User: One methionine stands out on a helical patch of this target, the transposase putative helix-turn-helix domain-containing protein from Mycobacterium: it is an oily side chain among charged and polar neighbours. How does a small binder make use of it? These are the sequences.
Target: MFRLRPTARQHVALAACVDSHRELYNAALQERRDAWAHSKTGINYGDQSAQLSEIRSMRPDQAQWSFSSQQAALRRLNKAFAGFFRRVKAGRTPGYPRFKGKARFDSVQWPKDGDGARWLPDQRRVYLQGIGQVKVHLHRQVQGRVKTIQV
Starting minibinder: SLEEKYEELKEQIKEVEEAMKIVEKTVKDPKKRKKILKELQKEKNRLAFLKYMAEQKLFPELQ

Folding the sequences together gives this model.
């Protein structure tokens, strides 16, 4: 377990990063809702993740962040829908996935070390694309490799 | 520019919608018609996702 110790500039960048990923998540949710409401068309993770390159091309403020962390945000939405459909199939009261405000979307996941995030143990820092090398305070010594970073 | 891309996306969606109307009028085989309309709807949804991402940046108050 470790805690990030960002500079003031890095703190601002982290907040922008979370906000950008929240925006992407909510846009993808809106797209699934609209497709179903207007045409009864299901949209899946593969459909949405295939759009990331073009989204990043037209939106440089999205392109500054890790590609794989954006994929993780879309997978997070896909998991919310999988849970919804599981409840429907079981005949339970379904909770339709909801748009996320700042309080309900407060973390970003980098699912693969070396893709937009890199642990630098010799320096006690983590590199995050778009943010920089952030100081880390370890509460306990980490044993083994870091595979996934979540802020 | 993002504004130019947004206008392009709106025009592309309009073109897909018009193609869907033509298919509804001219393709007689119901099975073939349904397949073609499904593919056009997928393209429309793809364009709509991109358009929404542009709108969120250009017009944040409208969302």
């Amino acid at each position: 377990m470790f805690r990030l110790r960002p500079t003031a500039r890095q703190h601002v960048a982290l907040a922008a990063c979370v906000d950008s990923h929240r925006e992407l998540y909510n846009a993808a949710l809106q797209e699934r809702r609209d497709a179903w409401a207007h045409s009864k068309t299901g949209i899946n993770y593969g459909d949405q993740s295939a759009q990331l390159s073009e989204i990043r091309s037209m939106r440089p403020d999205q392109a500054q962040w890790s590609f794989s962390s954006q994929q993780a945000a879309l997978r997070r939405l896909n998991k919310a829908f999988a849970g919804f459909f599981r409840r429907v199939k079981a005949g339970r009261t379904p909770g339709y996935p909801r748009f996320k405000g700042k309080a309900r979307f407060d973390s970003v996941q980098w699912p693969k070390d070396g893709d937009g995030a890199r642990w630098l143990p010799d320096q006690r820092r983590v590199y995050l694309q778009g943010i920089g090398q952030v100081k880390v305070h370890l509460h306990r010594q980490v044993q083994g490799r870091v595979k996934t970073i979540q802020v | 520019s993002l504004e130019e891309k947004y206008e392009e996306l709106k025009e592309q969606i309009k073109e897909v919608e018009e193609a869907m109307k033509i298919v509804e009028k001219t393709v007689k085989d119901p099975k073939k018609r349904k397949k073609i309309l499904k593919e056009l709807q997928k393209e429309k949804n793809r364009l709509a996702f991109l358009k929404y991402m542009a709108e969120q940046k250009l017009f944040p108050e409208l969302q």

Advisor: That residue is the target's Met58, with Glu54, Arg59 and Asp61 nearby. In the starting model, Leu2 and Lys5 on the binder's first helix and Leu50 on its second all touch it. Further along the second helix, Phe49 lies against the target's Ala27, Ala28, Glu31, Gln48, Gln51 and Ile55, while Tyr52 meets Ala27 and Gln30. Arg46 pairs with Glu54, and Lys57 with Asp61. Everything here, structures and outcomes alike, is computed rather than measured: plausible predictions from a structural model that no experiment has checked.

User: Take a first candidate with three mutations, L2S, R46Q and F49N. How does it compare with the parent?

Advisor: It is a far poorer predicted binder, so the parent stays. Leu2 touched Met58, Arg46 paired with Glu54, and Phe49 covered the broad patch around Ala28 and Ile55. The model can't place the new side chains reliably, so there are no new contacts to read. Swapping two nonpolar groups and a charge for small or neutral polar ones probably weakens the interface, but the three effects can't be separated.

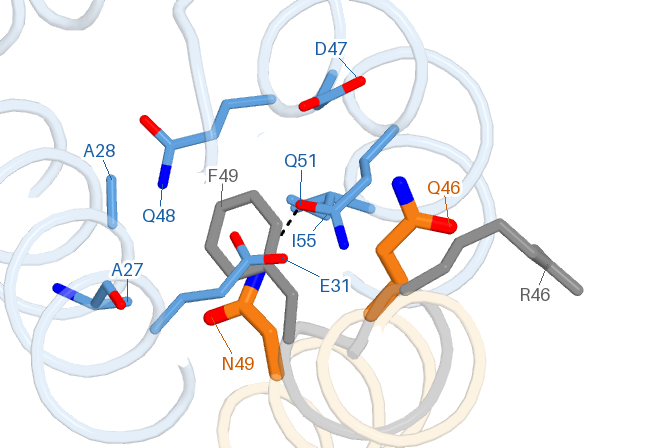
Close-up of F49N and R46Q, with the old side chains gray, the new ones orange and target residues including Ala28, Gln48, Gln51 and Ile55 blue. Throughout, dashed lines are the polar contacts of just the one model drawn; the text counts only contacts that most of the models share.

User: What about M53V alone, on the second helix?

Advisor: Predicted affinity is lower, and the parent is kept. Met53 reaches the target's Leu24, Ile55 and Gln62, and its backbone hydrogen-bonds to Arg59. Val53 keeps that backbone bond and Ile55 and gains Met58, but loses Leu24 and Gln62. The shorter side chain probably covers less here.

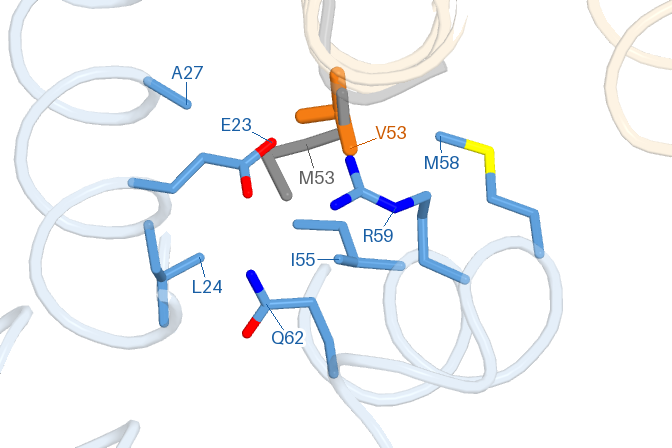
Close-up of M53V, with the target's Leu24, Ile55, Met58, Arg59 and Gln62.

User: The next candidate combines K5F, L50R and K57M.

Advisor: This one is expected to be a weaker binder than the parent, which remains in place. Lys5 and Lys57 pair with the target's Glu54 and Asp61, while Leu50 rests on Glu54, Ile55 and Met58. The new side chains have no reliable placement. Losing two positive charges opposite acidic residues may hurt, but this candidate alone can't say which mutation matters.

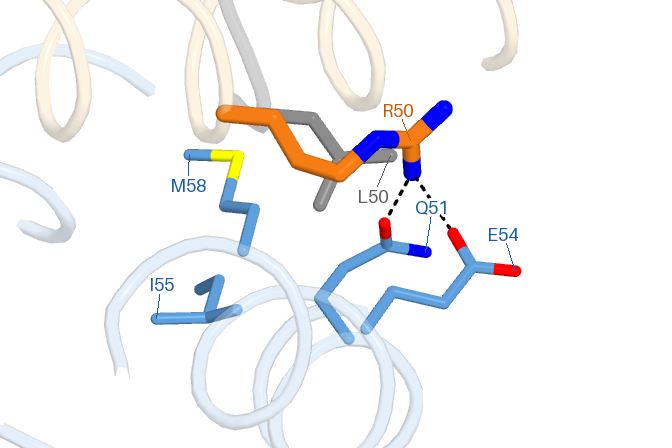
Close-up of L50R, with the target's Gln51, Glu54, Ile55 and Met58.

User: Then try L50R by itself.

Advisor: On its own it is expected to help, and it becomes the new parent. Leu50 had touched Glu54, Ile55 and Met58. Arg50 gives up Ile55 but forms a salt bridge with Glu54 and a hydrogen bond to Gln51, a natural fit for a positive side chain beside an acidic one. Lys5 loses its own salt bridge with Glu54, while Tyr52 gains a hydrogen bond to Asp34. So L50R alone doesn't account for the previous candidate's loss.

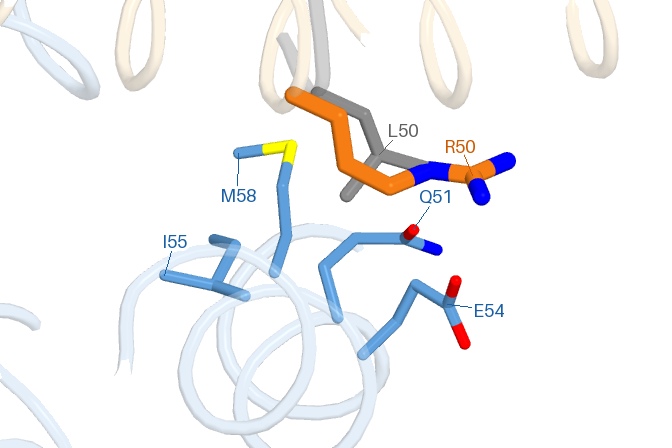
Close-up of L50R as a single mutation, with the target's Gln51, Glu54, Ile55 and Met58.

User: Next is F49M, trading one large nonpolar side chain for another.

Advisor: The model makes it much less likely to bind, and the parent stays. Met49 still touches Ala28, Glu31, Gln48, Gln51 and Ile55, but Phe49's contacts with Leu24 and Ala27 go, as does Tyr52's hydrogen bond to Asp34. A flexible chain probably can't replace the flat aromatic ring.

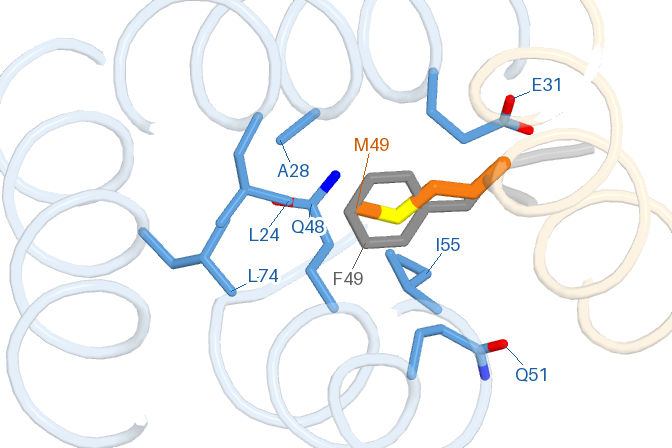
Close-up of F49M, with the target's Leu24, Ala28, Glu31, Gln48 and Ile55.

User: How does the pair L9I and Q56R do?

Advisor: It is a better predicted binder than the parent and takes its place. Residue 9, on the first helix, only grazes Met58 before and after. At 56, glutamine touched Glu23 alone; arginine also reaches Asn26 and Ala27 and hydrogen-bonds to Gln30. The longer, charged side chain plausibly contributes, though the pair was not split.

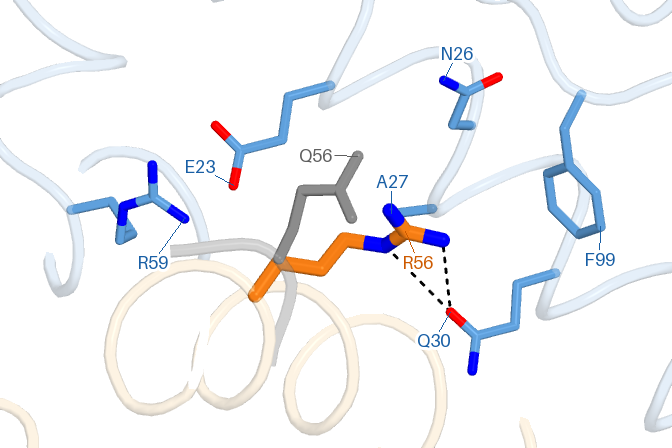
Close-up of Q56R, with the target's Glu23, Asn26, Ala27 and Gln30.

User: Now L2A together with F49L.

Advisor: Predicted affinity falls sharply, so the parent is unchanged. Leu2 had rested on Met58 and Arg59; Ala2 hardly reaches Met58. Leu49 loses Leu24, Gln51 and Leu74, though its backbone gains a hydrogen bond to Glu31. Both changes shrink nonpolar surface, a likely cause, with the shares unknown.

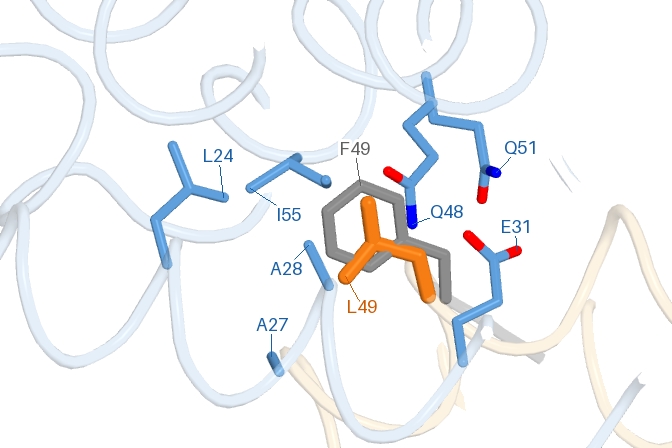
Close-up of F49L, with the target's Leu24, Ala28, Glu31, Gln51 and Ile55.

User: Would A54Y, which puts a big ring near Met58, change things?

Advisor: Yes, for the worse, and by a wide margin in the model; the parent holds. Ala54 sits at the edge of Met58, and Tyr54 does make fuller contact with it. Meanwhile Leu2 loses Arg59 and Lys5 loses its salt bridge with Glu54. The added bulk probably disturbs its neighbours.

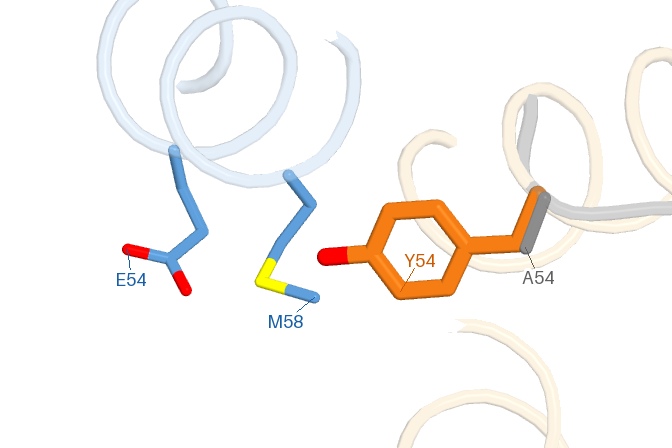
Close-up of A54Y, with the target's Glu54 and Met58.

User: And I9T, on the first helix?

Advisor: It is expected to hurt, so Ile9 is retained. Isoleucine's slight contact with Met58 disappears with threonine, even as Gln41 gains a hydrogen bond to Ser39 and contact with Thr41 of the target. A more polar side chain is probably less at home beside methionine.

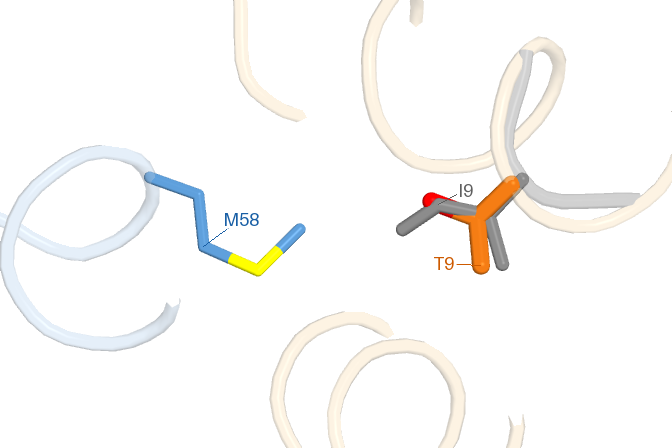
Close-up of I9T, with the target's Met58.

User: The next candidate carries Q41I, R50L and M53V, so position 50 returns to leucine.

Advisor: The trio is expected to be a stronger binder and becomes the new parent. Ile41 still touches Ser39. Leu50 keeps Glu54 but drops Arg50's hydrogen bond to Gln51. Val53 exchanges Leu24, Ala27 and Gln62 for Met58, keeping Ile55 and the backbone hydrogen bond to Arg59. Arg46 now forms a salt bridge with Glu54, which may offset the lost arginine. M53V was unfavorable alone in the starting design, so its effect may depend on its surroundings; no single mutation earns the credit.

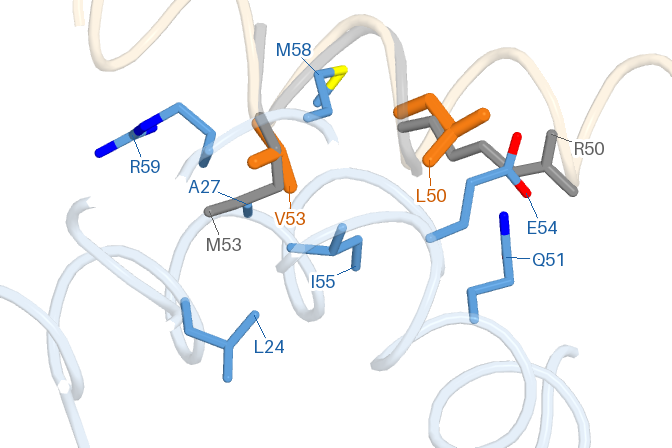
Close-up of M53V and R50L, with the target's Leu24, Gln51, Glu54, Ile55, Met58 and Arg59.

User: What does E55Q do, on the second helix?

Advisor: It is a much poorer predicted binder, and the parent stays. Neither Glu55 nor Gln55 holds a steady contact with the target, and Ile41 and Leu50 even gain contacts, with Thr41 and Ile55. The contacts don't explain this loss.

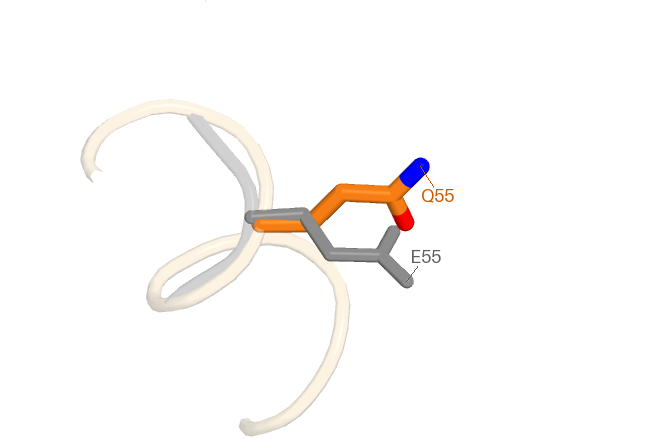
Close-up of E55Q, with no target residue near enough to be drawn.

User: And F59Y, in the loop after that helix?

Advisor: The model rates it less likely to bind than the parent, which is kept. Residue 59 has no steady target contact in either form. Leu50 gains Ile55 and Val53 gains Arg59, so here too the contacts leave the result unexplained.

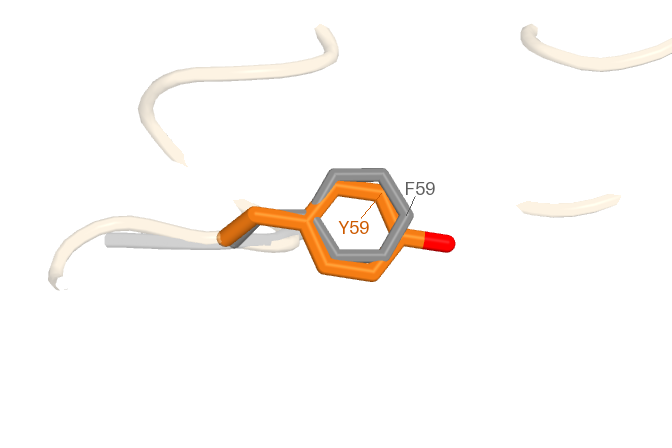
Close-up of F59Y, with no target residue near enough to be drawn.

User: How about A48M, next to Phe49?

Advisor: Predicted affinity is essentially unchanged, and the parent is retained. Neither alanine nor methionine makes steady contact with the target, which fits the flat result.

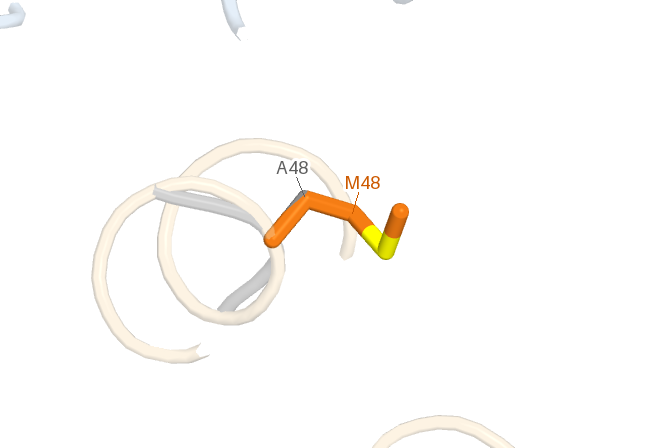
Close-up of A48M, with no target residue near enough to be drawn.

User: Consider I9L, E55Q and R56Q together.

Advisor: This candidate is expected to bind less well, so the parent remains. Leu9 grazes Met58 just as Ile9 did. Gln56 keeps Glu23 and Ala27 but loses Asn26 and the hydrogen bond to Gln30, and Lys57 loses its salt bridge with Asp61. E55Q was harmful alone and may account for the drop; the other two mutations can't be judged from this.

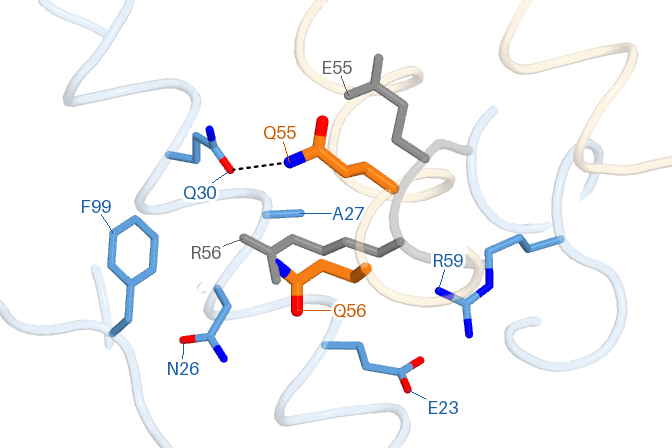
Close-up of R56Q and E55Q, with the target's Glu23, Asn26, Ala27 and Gln30.

User: Now L2A on its own.

Advisor: It hurts badly in the prediction, and Leu2 stays in the parent. Leu2 touches Met58 and Arg59; Ala2 touches neither steadily. Leu50 and Val53 pick up contacts, including Leu50 with Met58, without rescuing the candidate. The likely loss is leucine's larger nonpolar surface against methionine.

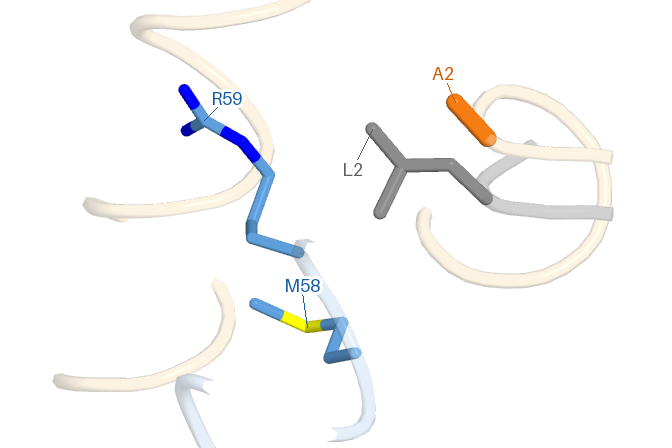
Close-up of L2A, with the target's Met58 and Arg59.

User: Tyr52 lies near acidic residues. What about Y52R?

Advisor: It is a far weaker predicted binder, so the parent keeps its tyrosine. Tyr52 touches Gln30, Glu31 and Asp34 and hydrogen-bonds to Asp34. Arg52 keeps all three, adds Ala27 and forms a salt bridge with Asp34. On paper that looks like a gain, so the contact list doesn't explain the loss; perhaps the charge can't stand in for the aromatic ring.

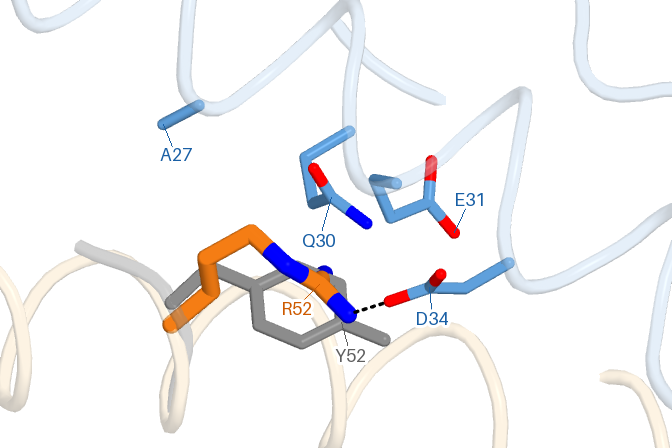
Close-up of Y52R, with the target's Ala27, Gln30, Glu31 and Asp34.

User: Then a more conservative trio: F49L, Y52F and R56K.

Advisor: Conservative or not, its predicted affinity is much lower, and the parent stands. Phe49 covers the Ala28 and Ile55 patch, Tyr52 bonds to Asp34, and Arg56 to Gln30. The replacements have no dependable placement. Losing the ring at 49 is a likely contributor, but Y52F and R56K remain unresolved.

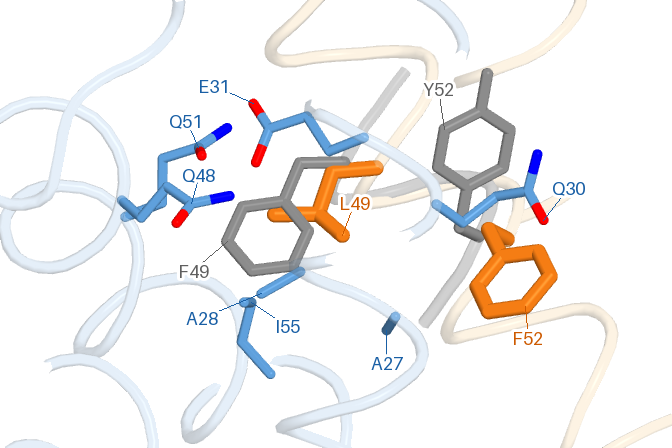
Close-up of F49L and Y52F, with the target's Ala28, Gln30, Glu31, Gln48 and Ile55.

User: And E55Q with R56Q, leaving Ile9 alone?

Advisor: The pair is expected to hurt, and the parent is kept. Gln56 again loses Asn26 and the hydrogen bond to Gln30, while Phe49 gains Leu24. As E55Q is unfavorable by itself, the pair doesn't show that R56Q adds harm.

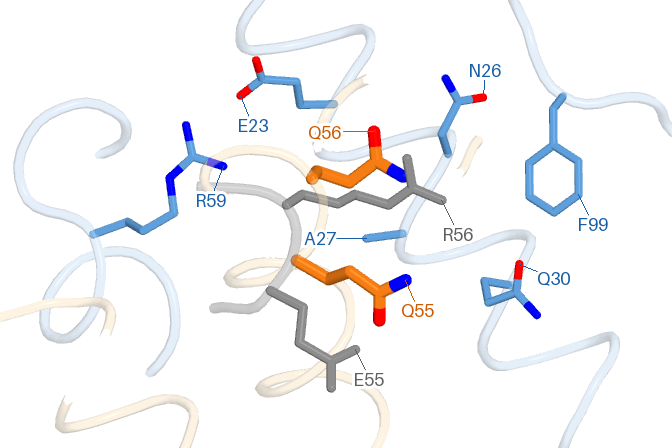
Close-up of R56Q and E55Q, with the target's Glu23, Asn26, Ala27 and Gln30.

User: Which design is best overall, then?

Advisor: The parent that combines L9I, Q56R, Q41I and M53V, with leucine back at position 50. It is predicted to be a far better binder than the starting design.
Final design: SLEEKYEEIKEQIKEVEEAMKIVEKTVKDPKKRKKILKELIKEKNRLAFLKYVAERKLFPELQ

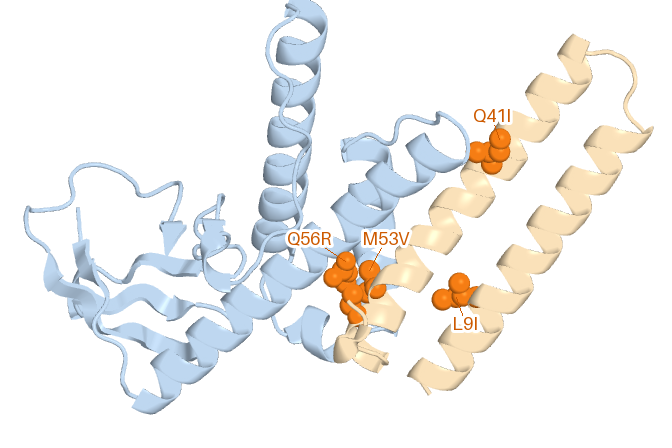
The whole final complex, with the target pale blue, the binder pale orange and the side chains that differ from the start shown as orange spheres.

User: What does this target want from a binder?

Advisor: The predictions favor a nonpolar anchor on the first helix and an aromatic pair on the second. Leu2 should stay large and nonpolar against Met58 and Arg59, since alanine alone costs a lot. Position 49 wants phenylalanine over the Ala27, Ala28 and Ile55 patch: methionine fails alone, and leucine and asparagine fail in combinations. Position 52 favors tyrosine over arginine near Asp34, though whether its hydroxyl matters is untested in isolation.

Near Met58, keep residue 54 small and residue 9 nonpolar; tyrosine and threonine, respectively, are unfavorable there. Keep Glu55 and Phe59 too, even though contacts don't show why.

Other lessons are softer. Arginine at 56 reaches Gln30 and appears in the best design, but was never tested alone. Positive residues at 5, 46 and 57 suit the acidic Glu54 and Asp61, yet their replacements came only in groups. Position 50 depends on context: arginine helps in the starting design, while leucine belongs to the later winning trio with Ile41 and Val53. Position 48 tolerates methionine.

Above all, avoid trimming the nonpolar anchors, and don't count contacts as proof: Arg52 and Tyr54 both gain some and are still predicted to bind far worse.